A binder for this site on the DUF3768 domain-containing protein from Hyphomicrobiales faces a mixed chemical problem. Nonpolar side chains lie among charged and polar ones on a helix, next to a glycine-rich loop and a short strand. Covering such a surface displaces water, so buried polar groups need new partners.

Target sequence: MKQADAIRRLNDQFRQTFVGGTVLTTVGVRELSDADQVAIIRAVQRFDDFHPENDPFEEHDFGAFDHDGTRYFWKIDYYDLDLRHRSKDPADPAFTMHVLTIMRADEY

Starting minibinder, 93 residues: MLKKLSEKQIEEIKKVFRENGIKEKNITVDVDDNGAIFLVRSEELGKVFFFIIKFGSYIILEMGVGVVFQSDKPLTIEELLEIIDEFFKKERQ

Modelled complex:
Amino acid sequence: MKQADAIRRLNDQFRQTFVGGTVLTTVGVRELSDADQVAIIRAVQRFDDFHPENDPFEEHDFGAFDHDGTRYFWKIDYYDLDLRHRSKDPADPAFTMHVLTIMRADEY
Amino acid sequence: MLKKLSEKQIEEIKKVFRENGIKEKNITVDVDDNGAIFLVRSEELGKVFFFIIKFGSYIILEMGVGVVFQSDKPLTIEELLEIIDEFFKKERQ
Repeated sequence: MKQADAIRRLNDQFRQTFVGGTVLTTVGVRELSDADQVAIIRAVQRFDDFHPENDPFEEHDFGAFDHDGTRYFWKIDYYDLDLRHRSKDPADPAFTMHVLTIMRADEY
Repeated sequence: MLKKLSEKQIEEIKKVFRENGIKEKNITVDVDDNGAIFLVRSEELGKVFFFIIKFGSYIILEMGVGVVFQSDKPLTIEELLEIIDEFFKKERQ
């Protein structure tokens, strides 16, 4: 049982449900129509295009996708529960805040 | 546990939004086999919310802020409708 497998499982569950962490969108997403914002959030939940170039550690903590001719990123970052520092144990949700950020690629 | 919202359940949820002053044009919904996302724009509050429902759980995400509520257990449709109604009553304070 690798730590990367535990991290990946938590990240996938969080990305697909939004339960267990916080979700942020940037201005590049918020300026879209309401229909486009919903479509982007759903595309993040359904994302499955992981490959070694973009996911070398198999943690499923980053992805890129196209929507209506524009490129977007999503990323999960790990903080300790007071949100001051990166978590030292991202595989343990009792001590880690997962932050999912959804952004236009040129905002990254 | 809710797996997929029926069309009737979706309309019941929209009705609670409308009863809280949300115009139909300001409700955008996406539904799949596992749940639904409702983007709700409140002109009265000047805020945008995502109500995200999956597997009987739900989250309210306030745009620009983050998650402002999440359930810790599955809810019935009746419980969900009541929580939405109470959420908007609290936001008006």

All structures and binding outcomes here are computational estimates, and none has been measured. Each step makes replacements in the running best binder; the partners that the replaced residues touch always belong to the target.

## Step 1: K54Q

Binder K54, on strand 3, lies against target Q16 and T17 and hydrogen-bonds to the Q16 backbone. Glutamine is strongly favored by the calculation and enters the running best. It bonds to target Q45 instead, and removing a positive charge near the target's arginines may also help.

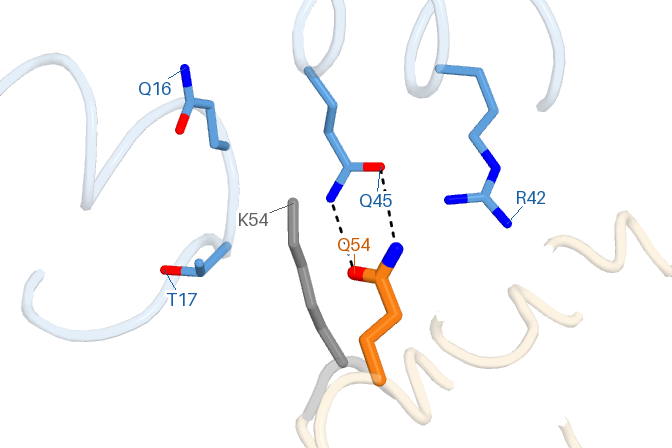
K54Q near target Q16, T17, R42 and Q45, with the old side chain gray, the new one orange and target residues blue. Only one of the repeated predictions is pictured each time, with dashes for its possible hydrogen bonds; the description keeps to bonds found in a majority of the models.

## Step 2: I37W and Q54H

Binder I37, on strand 2, rests on target R42, while Q54 bonds to Q45. The pair greatly underperforms in silico and is dropped. W37 now bonds to Q45 and H54 to the Q16 backbone, while binder D30 loses its backbone hydrogen bond with R42. Either replacement could be responsible.

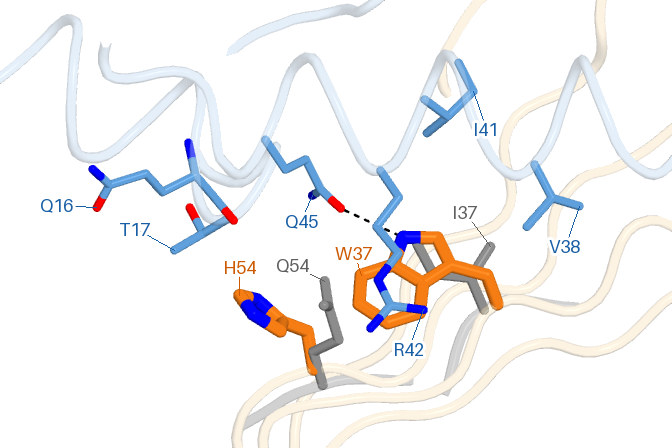
I37W and Q54H near target Q16, R42 and Q45.

## Step 3: L39Y

On strand 2, L39 nestles against target D34, Q37 and V38. The tyrosine variant is predicted to bind far more weakly and is set aside. No reliable pose emerges, perhaps because the ring fits poorly against the helix.

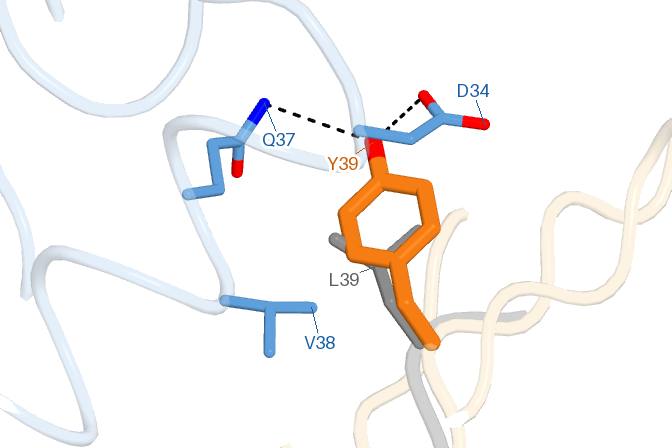
L39Y beside target D34, Q37 and V38.

## Step 4: D30Q and M63W

Binder D30, on strand 1, touches target V38 and forms a salt bridge with R42; loop residue M63 meets target T25 and R30. This variant is far inferior by the score and is discarded. Its placement is uncertain, with lost charge and added bulk both plausible causes.

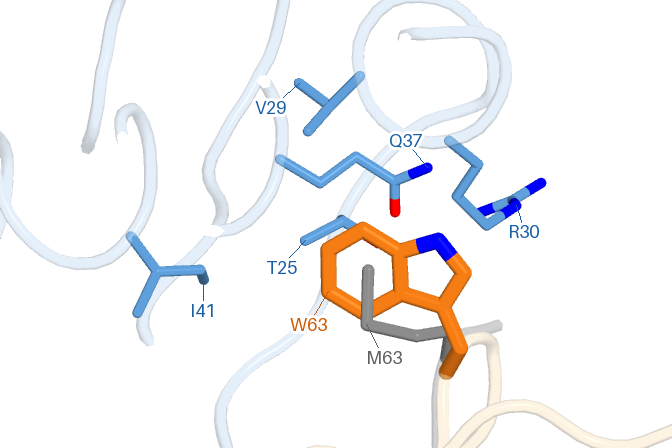
M63W near target T25, R30 and Q37.

## Step 5: I52R and Q54T

On strand 3, I52 contacts target F18 and Q54 bonds to Q45. The calculation strongly disfavors the pair, so the running best stands. R52 reaches T17 and the Q16 backbone but sits close to target R42, and T54 has no stable partner. Charge repulsion and lost nonpolar contact may both contribute.

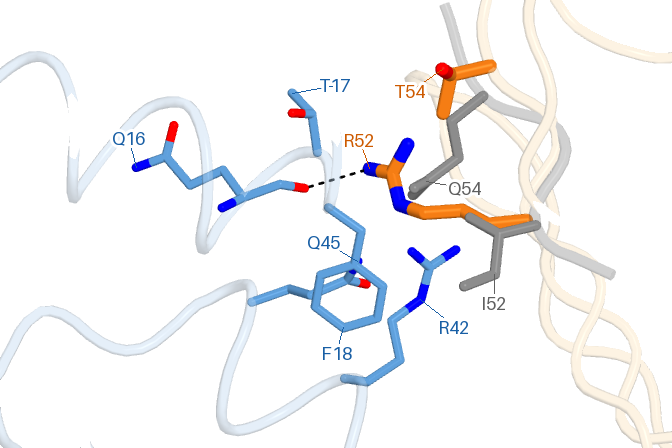
I52R and Q54T near target Q16, F18, R42 and Q45.

## Step 6: I37D

Binder I37 leans on target R42. Aspartate makes a much poorer predicted binder and is not kept. Although a salt bridge might seem possible, the complex cannot be modelled confidently, suggesting that nonpolar contact matters more here.

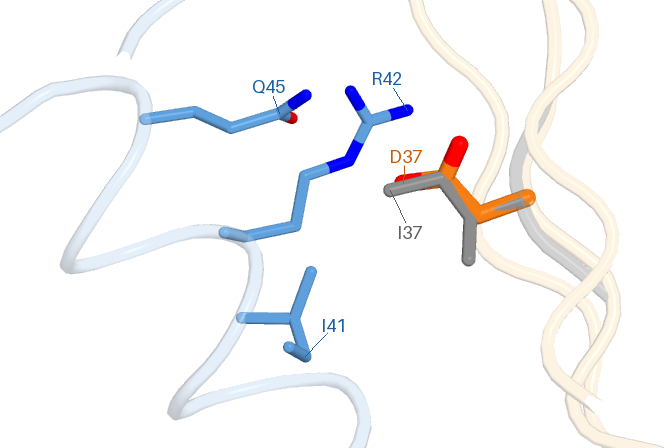
I37D laid onto the earlier design's pose, near target I41, R42 and Q45.

## Step 7: I37W and V65Y

I37 contacts target R42, while V65, on strand 5, grazes L24. The variant underperforms badly in silico and is dropped. W37 shifts to Q45 and R46, Y65 stays peripheral, and backbone hydrogen bonds with target R42 and T22 disappear. Both W37 variants fare poorly, hinting at excess bulk, though neither isolates it.

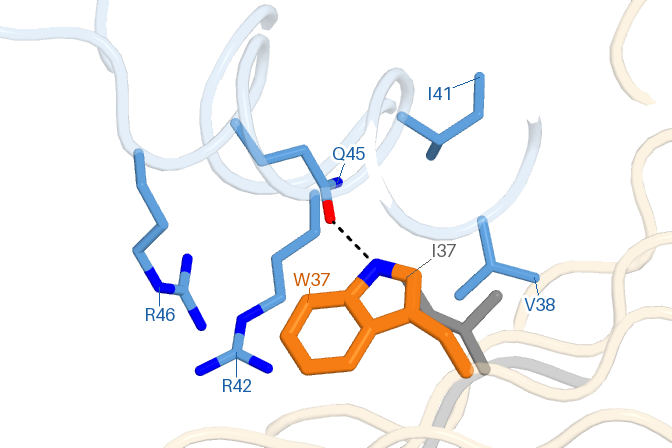
I37W near target R42, Q45 and R46.

## Step 8: D30W

Binder D30 touches target V38 and holds R42 through a salt bridge and a backbone hydrogen bond. With tryptophan, predicted binding is far weaker, so aspartate stays. There is no dependable pose, probably because a large neutral ring cannot stand in for a compact acid.

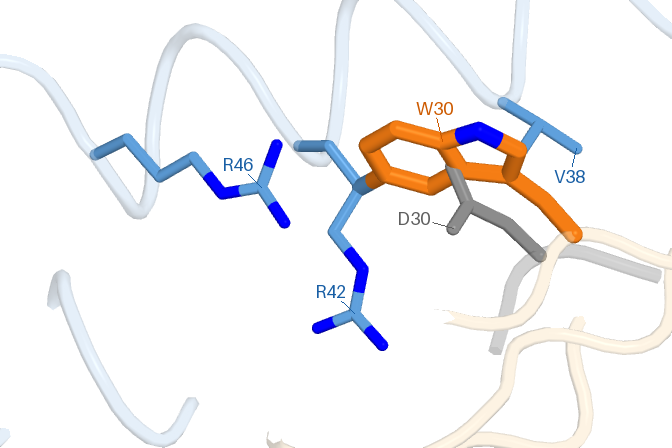
D30W beside target V38, R42 and R46.

## Step 9: I59L and Q70H

I59, on strand 4, touches target F18 and V19, and Q70, on strand 5, also meets V19. The pair is inferior by the score and is left behind. L59 retains only F18 and H70 merely brushes V19, so looser coverage of this loop may contribute.

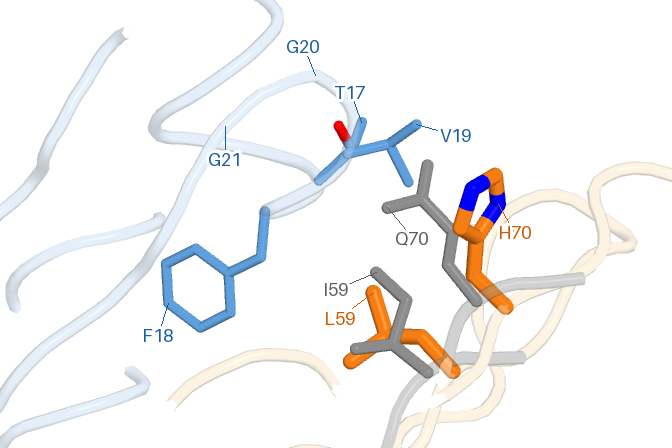
I59L and Q70H near target F18, V19 and G20.

## Step 10: Y58L and V67T

Y58, on strand 4, has no lasting target contact; V67, on strand 5, meets T22 through packing and a backbone hydrogen bond. This variant is predicted to bind more tightly and becomes the running best. T67 makes two hydrogen bonds to the target V23 backbone, and binder Q70 gains one to the G20 backbone. Better strand pairing is a plausible reason, although L58, still without a steady partner, could matter too.

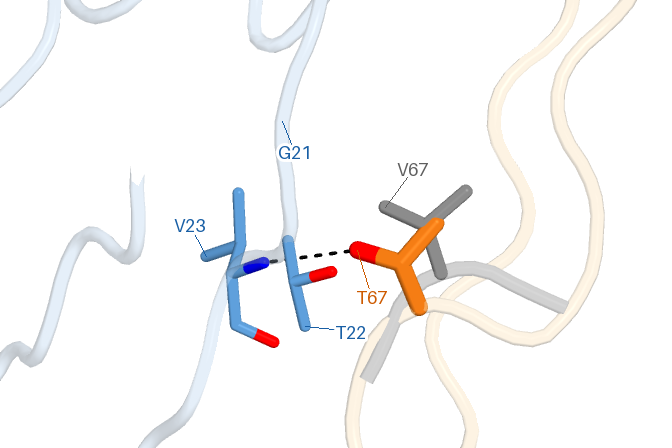
V67T alongside target G21, T22 and V23.

## Step 11: I52V and I59A

Both isoleucines touch target F18, and I59 also reaches V19. The smaller pair outperforms them in silico and is carried forward. Both new residues retain F18, binder I37 gains target V38 and I41, and Q54 loses its bond to Q45. Trimming may let the sheet settle against the helix, but the two effects cannot be separated.

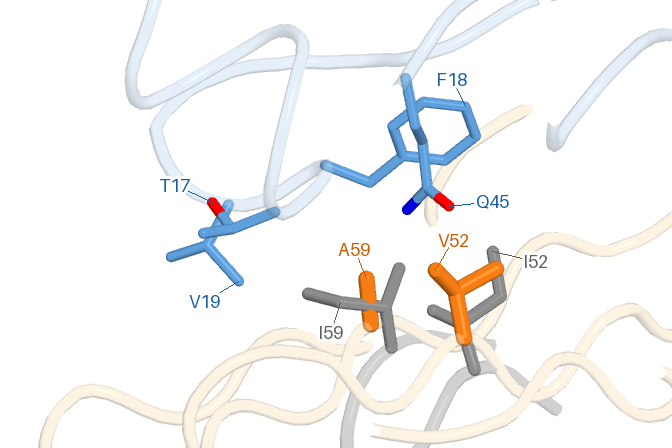
I52V and I59A near target F18 and V19.

## Step 12: D32H and L61K

D32, on strand 1, forms salt bridges with target R42 and R46; L61, on strand 4, covers F18 and V23. The pair is heavily disfavored by the calculation and is discarded. The binder adopts another pose, with H32 at target Y78 and Y79 and K61 at G21 and T22. Losing an acid and a nonpolar contact together probably undermines the earlier arrangement.

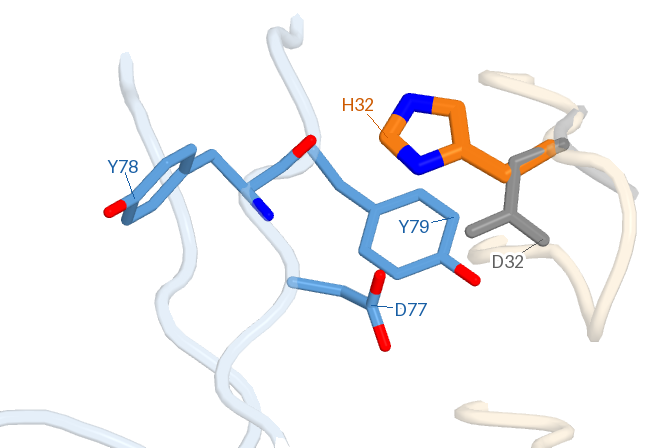
D32H near target D77, Y78 and Y79, with the old binder laid onto the new pose.

## Step 13: L39N and T67K

L39 contacts target D34, Q37 and V38, while T67 touches T22 and pairs with V23. The result is a far poorer predicted binder, leaving the running best unchanged. No trustworthy pose is found; the replacements may disrupt helix packing, strand pairing or both.

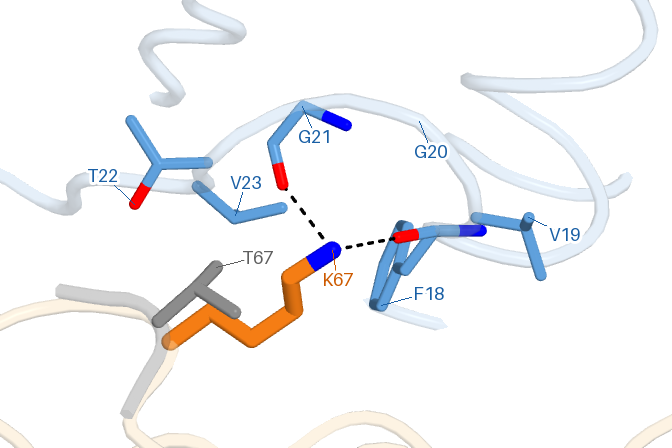
T67K near target G21, T22 and V23.

## Step 14: D30E and G66L

Binder D30 touches target V38 and bridges to R42, while G66, on strand 5, skims T22 through L24. The variant is much inferior by the score and is dropped. E30 moves its salt bridge to R46 and leaves V38, while L66 only grazes V23. Acid length may matter, but so may crowding at the former glycine.

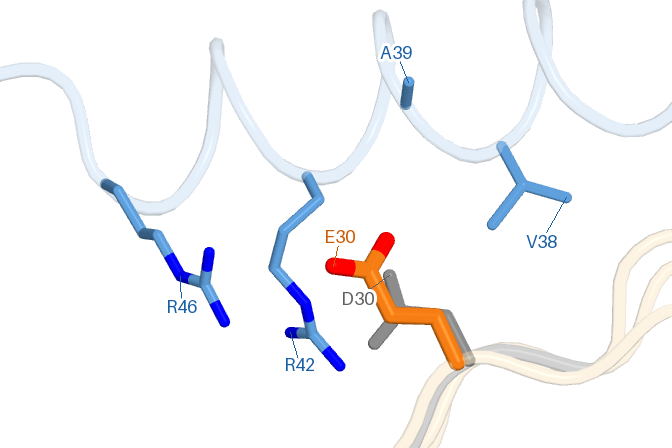
D30E beside target V38, R42 and R46.

## Step 15: F50L and Q54Y

On strand 3, F50 rests on target Q37 and I41, and Q54 now hydrogen-bonds to R42. The calculation finds little difference, and the running best stays. L50 touches target F18 and I41, while Y54 lies against T17 and R42, so new packing may offset the lost contacts.

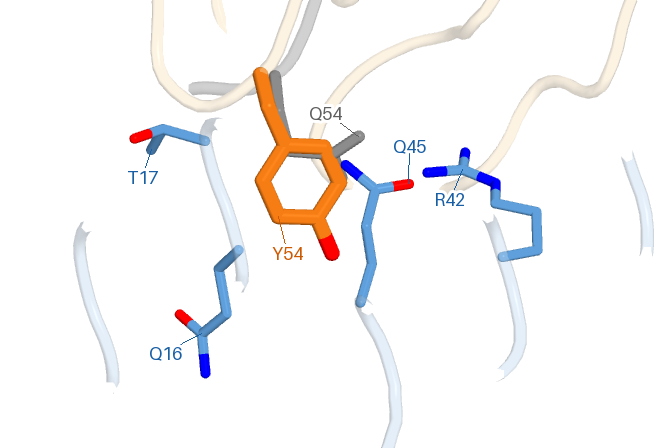
Q54Y near target T17, R42 and Q45.

## Step 16: L58I and G64E

L58 only brushes target V19, as loop residue G64 does target R30. Predicted binding is about the same, and neither replacement is kept. I58 remains marginal, and E64 touches target R30 without a salt bridge, which may explain why its charge brings no evident gain.

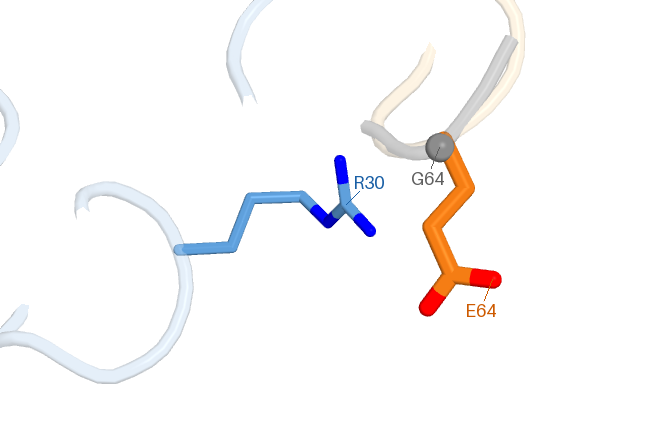
G64E beside target R30.

## Step 17: F50M

F50 lies against target Q37 and I41. Methionine performs about equally in silico, so phenylalanine remains. M50 keeps both partners and adds V38, suggesting that a flexible nonpolar chain can substitute for the ring.

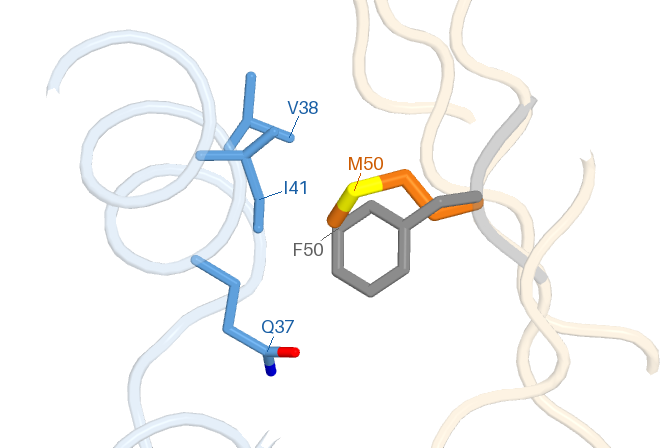
F50M against target Q37, V38 and I41.

## The overall best and what the target wants

The overall best carries I52V, K54Q, Y58L, I59A and V67T. It is predicted to bind far more tightly than the start, with a confidently modelled interface.

Final sequence: MLKKLSEKQIEEIKKVFRENGIKEKNITVDVDDNGAIFLVRSEELGKVFFFVIQFGSLAILEMGVGTVFQSDKPLTIEELLEIIDEFFKKERQ

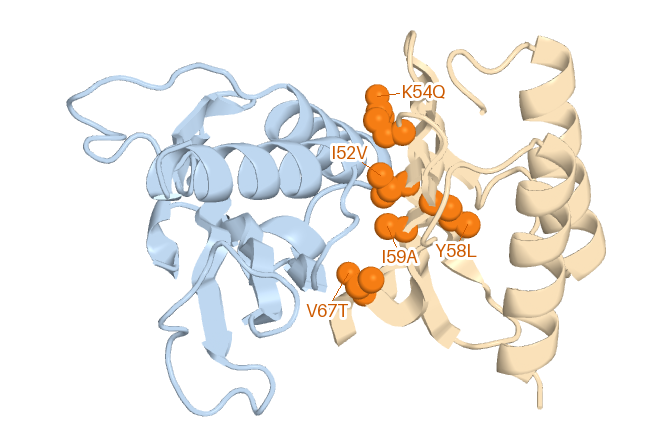
The final complex, with the target pale blue, the binder pale orange and side chains that differ from the start as orange spheres.

Along the target helix, the predictions favor aspartates at binder positions 30 and 32, facing target R42 and R46, and aliphatic side chains at 37 and 39 around target V38. Binder R41 pairs with target D34, though it is never varied. Position 50 accepts phenylalanine or methionine, and 54 prefers neutral glutamine to lysine.

At the target loop and strand, the favored design has small nonpolar residues at binder 52 and 59 and leucine at 61 around target F18, with binder T67 and Q70 bonding to the target backbone. The predictions argue against bulky rings at 30 and 39 and an acid at 37. On the less certain evidence of paired replacements, they also discourage tryptophan at 37, loss of the acid at 32, and positive charges at 52, 61 and 67.